Biochemist: A tyrosine sits on a loop of our target, next to a helical surface rich in phenylalanine and leucine. The protein is a DUF2383 domain-containing protein from Pedobacter, and we have a 68-residue minibinder for it.

The target sequence is MKTIDDLQLENELQELYLVTKYWLSGLEFCKGELNFFRKLSSGYICNIKGKISNLQLLLQRTEMLERKIKEASLHVTAYLKFLEPIILDSTQNISILLLNKHLDLENEINILFEDFQYVKQEIFGAQDPLILTKAH

The starting binder is SLEIWERIEEWILRRAVEAGISEEEARRGWRFQKSLMVNNGVPPEEVEELKEERLRKLVEVYREERAQ

The two are predicted to dock like this:
């Protein structure tokens, strides 16, 4: 009975760890994409006739999202460092505090991933038919 | 106007590859630049006048990313 409960606890801790690693990987991907977008868009877009303010707003949104992703990466990394002794030492149980920290991160990450999809839509959504012109 | 976009794209991609950018990276970078210009109402005729600046930016960003 206690052995079954111990196995269930280990599975739950492993799931928390794997999900957290997945979040960190996703944040790294988003960060790389946004940095690339910002660098390619900076400088000369401000001088394109007729639409300068729209491009500047998109660049500002991209930069703000990059900063939020950097902060989230720090929060996720800190949570992983909090988890690792619990997993390795096996003397501690999953606490309500640990689960609440995980839930708070999940909310933060979901908001950021949604924001990333919105930014991608602003860049590519209206242009996908034109950009998808193939080279058959 | 679709014909003009295809000419600009072919020119940009060829020159980027000659500058050492992989074809895949050149296509990805051009797609971002084209999307931003089309989304902001820049006609292809104006983009053709700017294509050398767009190429220089693409090469610059690619080389900065590689150096890191």
């Amino acid at each position: 009975m206690k052995t079954i409960d111990d196995l269930q606890l280990e599975n739950e801790l492993q799931e928390l760890y794997l999900v957290t690693k997945y979040w960190l990987s996703g944040l790294e991907f988003c960060k790389g994409e946004l940095n690339f977008f910002r660098k390619l868009s900076s400088g000369y877009i401000c001088n394109i006739k007729g639409k300068i303010s729209n491009l500047q707003l998109l660049l500002q949104r991209t930069e703000m999202l990059e900063r939020k992703i950097k902060e989230a990466s720090l929060h996720v990394t800190a949570y992983l460092k909090f988890l690792e002794p619990i997993i390795l030492d096996s003397t501690q149980n999953i606490s309500i505090l640990l689960l609440n920290k995980h839930l708070d991160l999940e909310n933060e990450i979901n908001i950021l991933f949604e924001d990333f999809q919105y930014v991608k839509q602003e860049i590519f959504g209206a242009q996908d038919p034109l950009i998808l012109t193939k080279a058959h | 106007s679709l014909e003009i976009w295809e000419r600009i794209e072919e020119w940009i991609l060829r020159r980027a590859v000659e500058a050492g950018i992989s074809e895949e990276e050149a296509r990805r970078g051009w797609r971002f630049q084209k999307s931003l210009m089309v989304n902001n109402g820049v006609p292809p005729e104006e983009v053709e006048e700017l294509k050398e600046e767009r190429l220089r930016k693409l090469v610059e960003v690619y080389r900065e990313e590689r150096a890191q």

Structural biologist: That tyrosine is the target's Y44. Every structure and every effect on binding here is predicted, not measured. Mutations are always in the binder, and the residues they contact are the target's.

Biochemist: The first candidate has S35->Q and L36->S in helix 2. S35 rests against I123 and F124, and L36 against S41 and L55. Does this tend to improve or spoil binding?

Structural biologist: It is predicted to spoil it, and no reliable pose emerges. Serine may leave a hydrophobic gap, or glutamine may crowd its site. The start remains the working design.

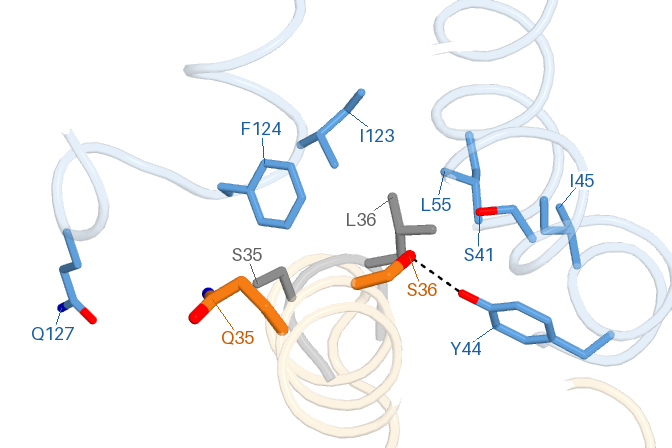
Binder L36->S and S35->Q near target S41, L55, I123 and F124, with old side chains gray, new ones orange and target residues blue. Each close-up shows one of several predicted models, with close polar atoms joined by dashes; a bond that most other predictions lack is treated as absent in the text.

Biochemist: Next are R28->Y, N40->A and R54->V. R28 forms a salt bridge with E33 and leans on F36, N40 grazes N54 and L55, and R54, in helix 3, lies against Y44. Say whether this hurts or helps.

Structural biologist: It helps, by prediction, and becomes the working design. Y28 hydrogen-bonds to E33 while keeping F36, A40 meets L55, and V54 keeps Y44. The pose shifts, bringing binder Q33 to L40 and binder E46 to K49. Less polar side chains may suit this surface, but none earns the credit alone.

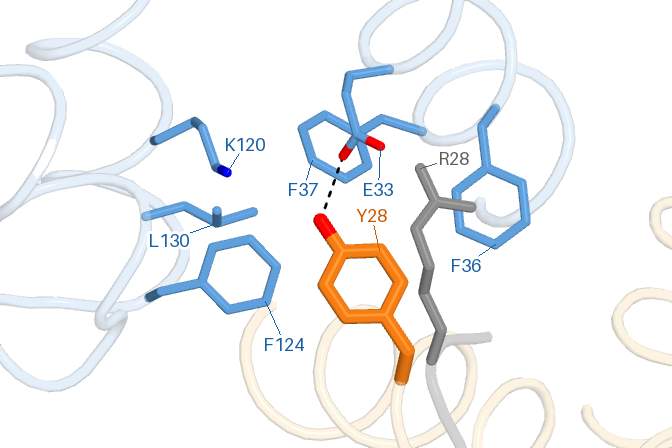
Binder R28->Y near target E33, F36 and F37.

Biochemist: L36 touches S41 and L55, and K57 touches Y44. With L36->M and K57->Y, would binding suffer?

Structural biologist: Yes, the model says it would, so we keep neither. M36 reaches L55, L59 and I123 but leaves S41, while Y57 trades Y44 for G43. Losing the original packing may outweigh methionine's reach.

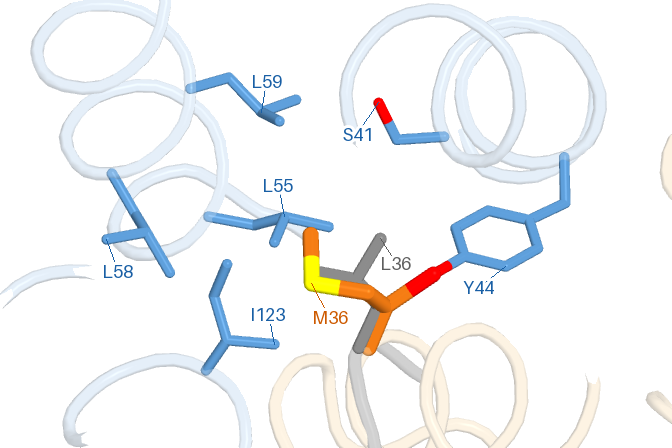
Binder L36->M near target S41, L55, L59 and I123.

Biochemist: E46 lies against K49 and hydrogen-bonds to its backbone. Would E46->W, with K57->L beside Y44, make the binder worse or better?

Structural biologist: Worse, as computed, so both are dropped. W46 moves to K51 and I52, L57 keeps Y44, and binder E53 loses its hydrogen bond to N47. New packing apparently fails to replace the polar contacts along this loop.

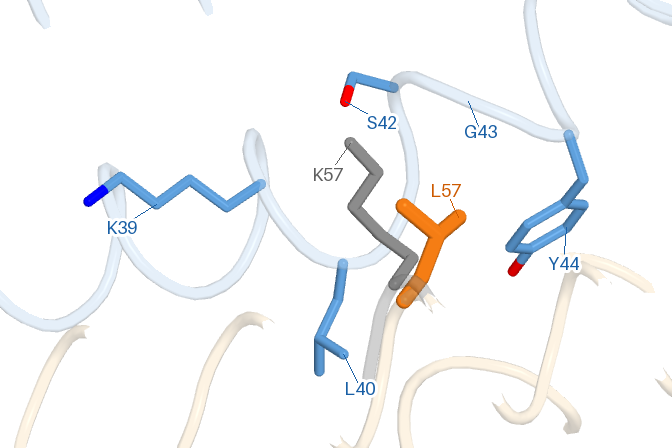
Binder K57->L near target L40, S42 and Y44.

Biochemist: N39 hydrogen-bonds to the backbone of E122 and I123, and A40 touches L55. Are N39->H and A40->G likely to strengthen binding?

Structural biologist: No, the prediction is about neutral, and the working design stands. H39 settles against L58, G40 makes a backbone hydrogen bond with K51, and binder S35 picks up the I123 backbone. Gains and losses may cancel.

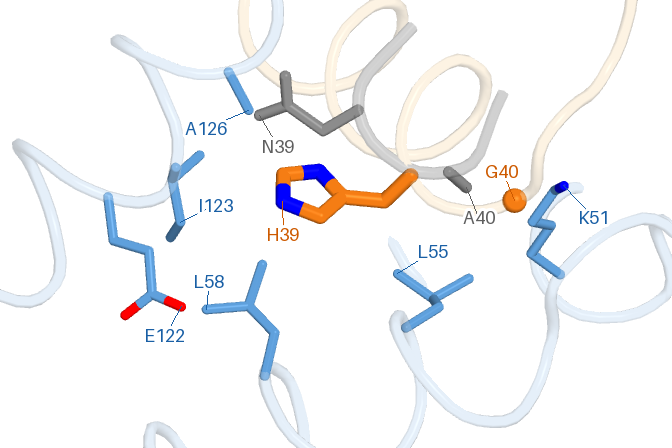
Binder N39->H and A40->G near target K51, L55, L58 and I123.

Biochemist: F32 nestles among F37, L40, I123 and F124, while E65 only brushes F36. Do F32->M and E65->M improve or spoil things?

Structural biologist: Seemingly neither, in the model, so they aren't adopted. M32 contacts F36, F37, L40 and F124, and M65 rests on F36. Methionine can plausibly fill much the same hydrophobic space as the ring.

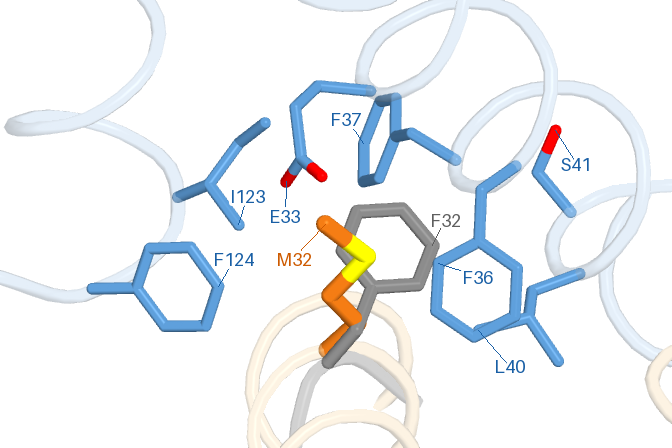
Binder F32->M near target F36, F37, L40 and F124.

Biochemist: Y28 engages E33 and F36, and L50 skims N47 and I48. Do Y28->M and L50->F hurt or help?

Structural biologist: They hurt predicted binding badly and are discarded. The binder has no dependable placement. Methionine cannot donate tyrosine's hydrogen bond, though the bulkier F50 could also be responsible.

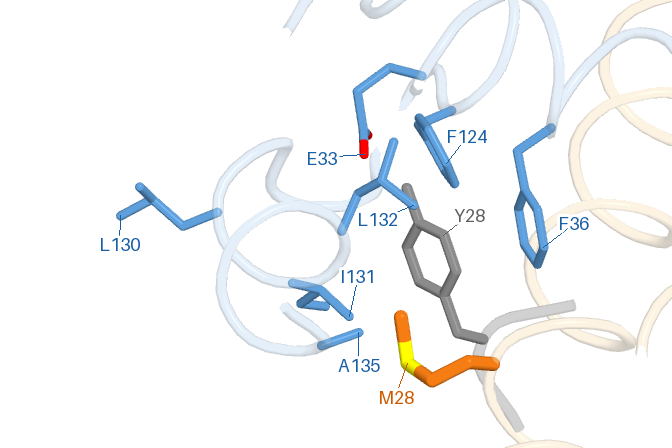
Binder Y28->M near target E33, F36 and F124.

Biochemist: L36 sits against S41 and L55, and V61 against F36, K39 and L40. Would binding suffer with L36->Y and V61->F?

Structural biologist: Yes, severely, by prediction, so both original residues stay. The complex is too uncertain to read contacts from, but rings may be too large for these already packed positions.

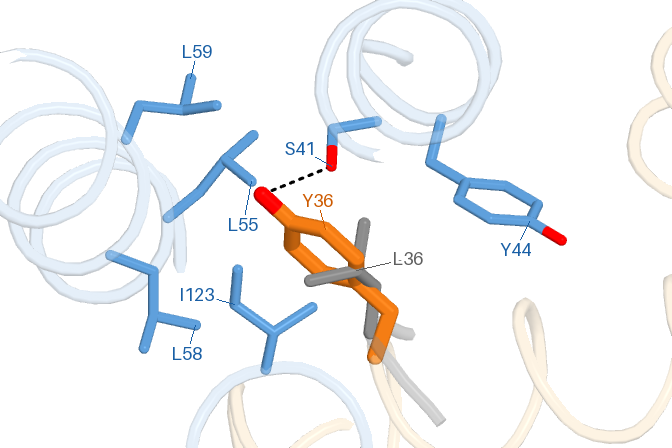
Binder L36->Y near target S41, L55 and L59.

Biochemist: Take Y28->F and L50->E, again changing the residues beside E33 and F36 and beside N47 and I48. Worse or better?

Structural biologist: Far worse in the model, with no trustworthy pose, and we leave them. Phenylalanine lacks only the hydroxyl, which suggests the bond to E33 matters. But both changes at 28 come with a change at 50, so the causes remain entangled.

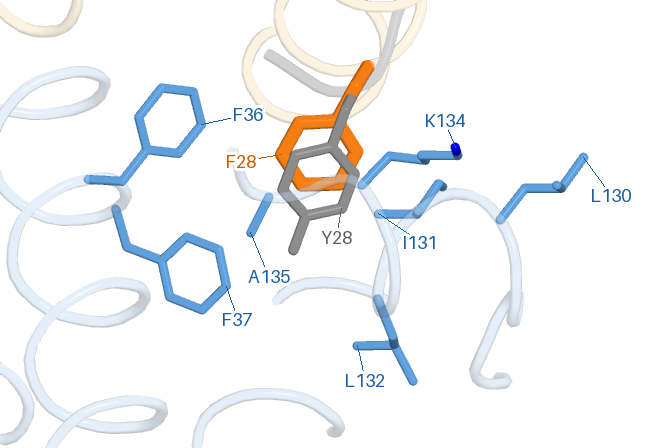
Binder Y28->F near target F36, F37 and A135.

Biochemist: Now W11->E, A40->N and K51->G. A40 touches L55, while the binder's W11 and K51 have no lasting target contact. Is stronger binding likely?

Structural biologist: No, it is expected to weaken, so none is kept. N40 shifts to I48 and I52, and the binder's hydrogen bonds to K49 and N47 disappear. E11 and G51 still make no steady contact, but could destabilize the binder's own helices.

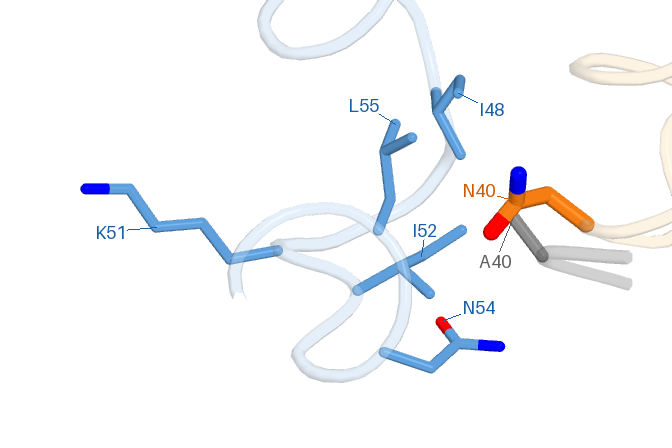
Binder A40->N near target I48, I52 and L55.

Biochemist: L50 is at the fringe of N47 and I48, and Y62 lies on F36. Do L50->A and Y62->F improve or spoil binding?

Structural biologist: They spoil it in the prediction and are set aside. A50 touches Y44 and F62 keeps F36, but the hydrogen bonds to K49 and N47 go again. Leucine may help hold helix 3 in register with that loop.

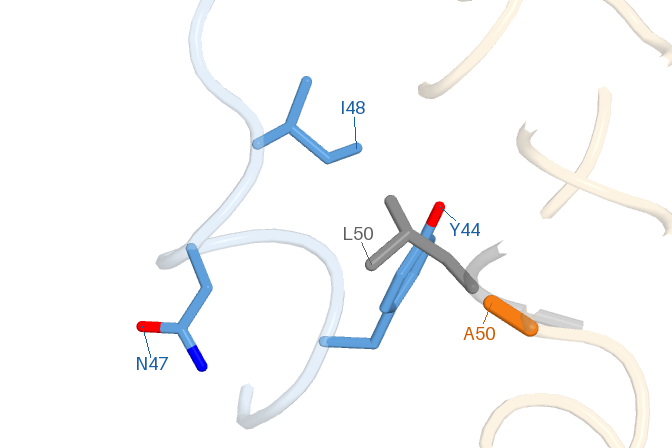
Binder L50->A near target Y44, N47 and I48.

Biochemist: Q33 contacts L40, and E65 hardly reaches F36. Say whether Q33->I and E65->R hurt or help.

Structural biologist: They help, as modelled, and both join the working design. I33 keeps L40, R65 lies against F36, and binder M37 and E53 gain packing with I48 and Y44, respectively. Isoleucine probably suits a leucine neighbor, and arginine offers the ring a longer chain.

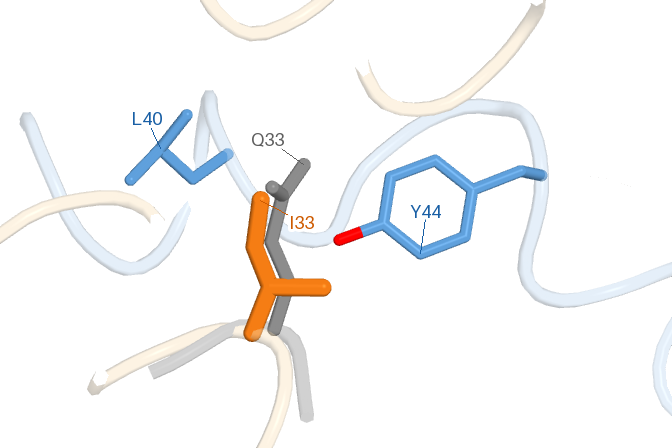
Binder Q33->I near target L40 and Y44.

Biochemist: R31 leans on F124, and V38 just grazes Q127. Would binding suffer with R31->A and V38->L?

Structural biologist: No, predicted binding improves, and we carry both forward. The backbone of A31 hydrogen-bonds to Q127, while L38 covers A126 and Q127. Trimming arginine may let the helix approach as leucine fills space farther along.

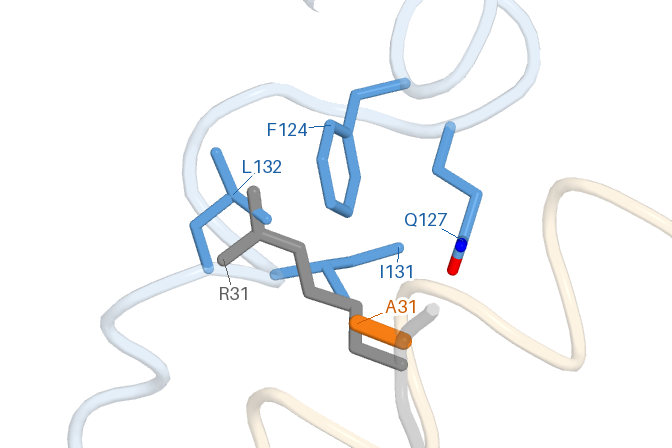
Binder R31->A near target F124, Q127 and I131.

Biochemist: R27 has no stable partner, V54 touches Y44, and K57 now spans L40 and Y44 and hydrogen-bonds to S42. Would R27->H, V54->I and K57->P be worse or better?

Structural biologist: Worse, computationally, so the working design stands. H27 stays unengaged, and I54 keeps Y44 and adds a backbone hydrogen bond to it. P57 touches G43 and Y44 but loses L40 and S42, and proline may also distort helix 3.

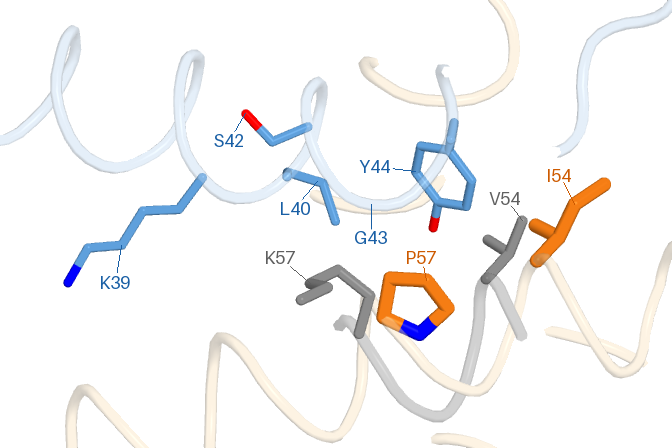
Binder K57->P and V54->I near target L40, S42, G43 and Y44.

Biochemist: K34 rests on Q127, and K57 on L40, S42 and Y44. Are K34->S and K57->W likely to strengthen binding?

Structural biologist: No, the prediction is much weaker, without a credible pose, and we drop them. Every replacement of K57 so far fares worse, always alongside other mutations. Its slender chain and polar tip may be hard to imitate.

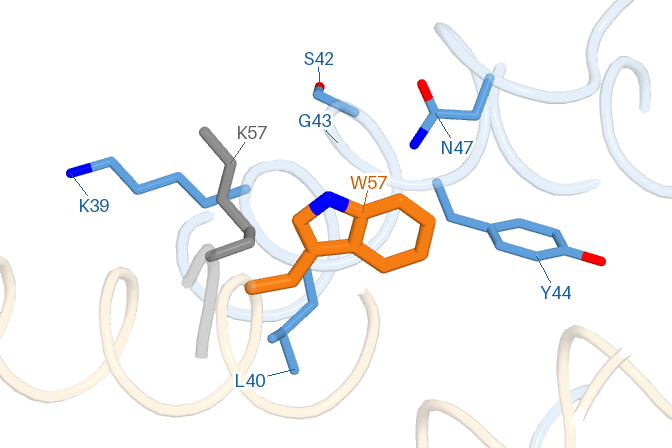
Binder K57->W near target L40, S42 and Y44.

Biochemist: N39 hydrogen-bonds to the I123 backbone, L58 contacts L40, and E64 forms a salt bridge with K39. Do N39->Q, L58->S and E64->K improve or spoil binding?

Structural biologist: They spoil modelled binding substantially and aren't kept. Q39 bonds to the backbone of E122 and I123, but S58 scarcely reaches L40, and K64 loses its partner. Lost packing and a positive charge near the target's K39 are the likelier causes.

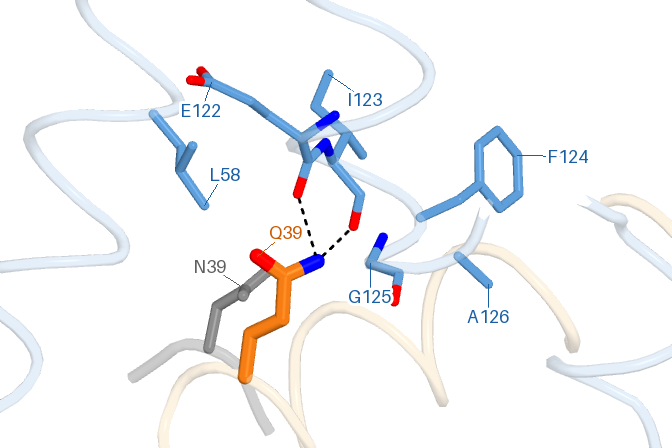
Binder N39->Q near target E122, I123 and F124.

Biochemist: E53 lies on Y44 and hydrogen-bonds to N47, while Y62 now has no steady contact. Do E53->K and Y62->V hurt or help?

Structural biologist: They are predicted to help, and both enter the working design. K53 keeps the bond to N47, which can evidently partner either charge, and V62 meets F36. That packing may contribute, though the contacts don't fully explain the gain.

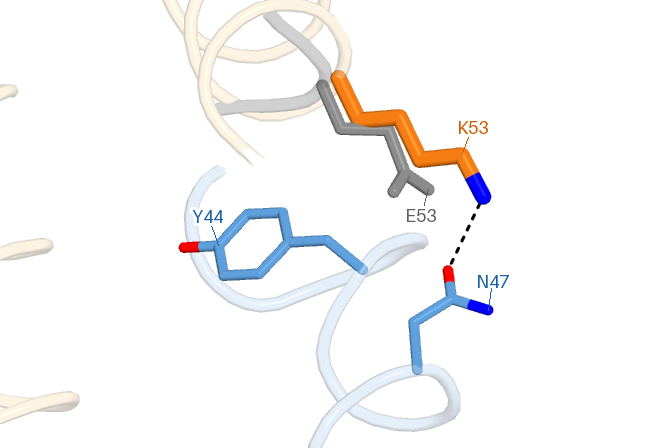
Binder E53->K near target Y44 and N47.

Biochemist: E46 touches I48 and K49, bonding to the latter's backbone, and L50 rests on N47. Would binding suffer with E46->K and L50->Q?

Structural biologist: Yes, in the prediction, so we retain the old pair. Neither new residue holds a contact, and binder K53 releases N47, although binder K57 gains backbone partners. Lysine cannot accept glutamate's hydrogen bond and may be repelled by the target's K49.

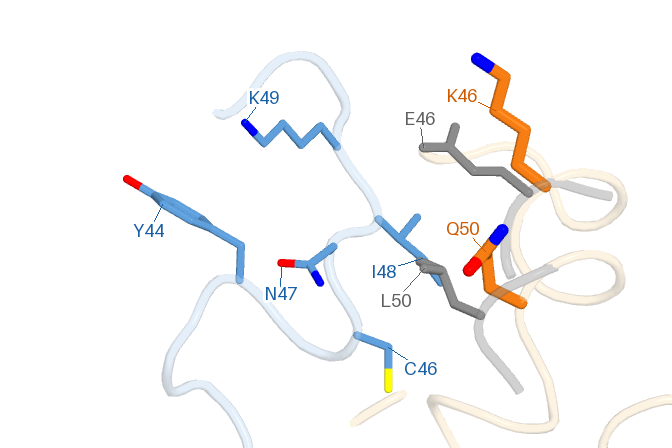
Binder E46->K and L50->Q near target N47, I48 and K49.

Biochemist: K34 contacts Q127, and R65 now forms a salt bridge with E33 besides touching F36. Would K34->R and R65->E be worse or better?

Structural biologist: Far worse, as computed, and neither is adopted. R34 turns to a salt bridge with D128 and packs against L130, while binder A31 and S35 lose their bonds to Q127. E65 keeps F36 and bonds to N35 but gives up E33. Earlier designs tolerate E65, so the disruption around Q127 may matter as much.

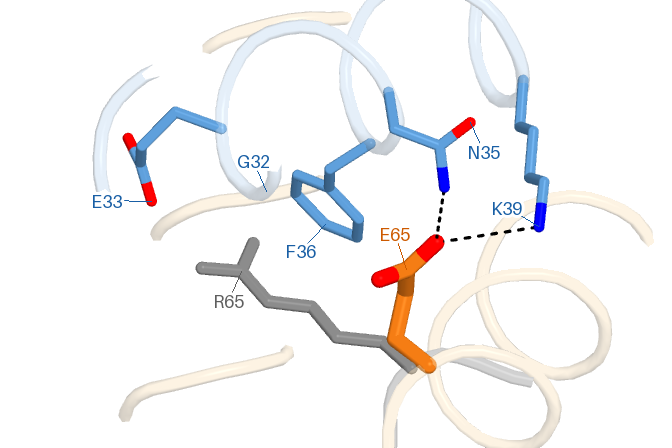
Binder R65->E near target E33, N35 and F36.

Biochemist: Which design comes out best overall?

Structural biologist: The working design, carrying R28->Y, R31->A, Q33->I, V38->L, N40->A, E53->K, R54->V, Y62->V and E65->R. Its predicted binding is far better than the start's, and its modelled interface is confident.

Its sequence is SLEIWERIEEWILRRAVEAGISEEEARYGWAFIKSLMLNAGVPPEEVEELKEKVLRKLVEVVRERRAQ

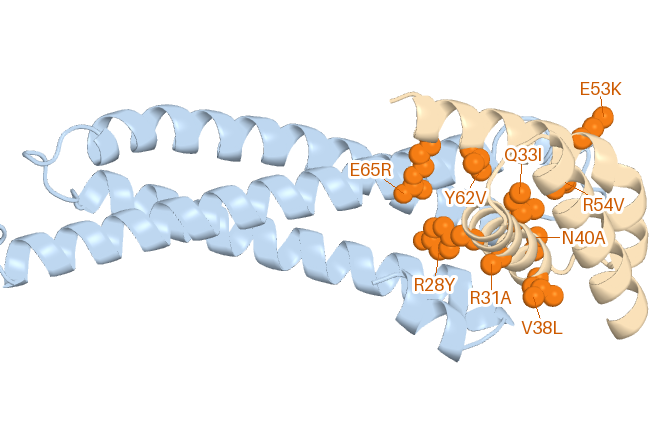
The final complex, with the target pale blue, the binder pale orange and side chains that differ from the start as orange spheres.

Biochemist: So what does this target want from a binder?

Structural biologist: The predictions favor a hydrophobic center with matched polar edges, though mutations come in groups and individual roles are inferred. On binder helix 2, they favor tyrosine at 28 for E33 and F36, phenylalanine or methionine at 32 for F37, L40 and F124, isoleucine at 33 for L40, and leucine at 36 for L55. Alanine suits 31 and 40, while K34, S35 and L38 gather around the target's Q127.

On helix 3, they favor valines at 54 for Y44 and at 61 and 62 for F36. Binder E46, L50, K53 and K57 hold the target's stretch from S42 to K49, while binder E64 and R65 complement K39 and E33. The predictions argue against rings at 36, 57 or 61, proline at 57, serine in place of the packed leucines, losing the hydroxyl at 28, and reversing the charges at 46, 64 or 65.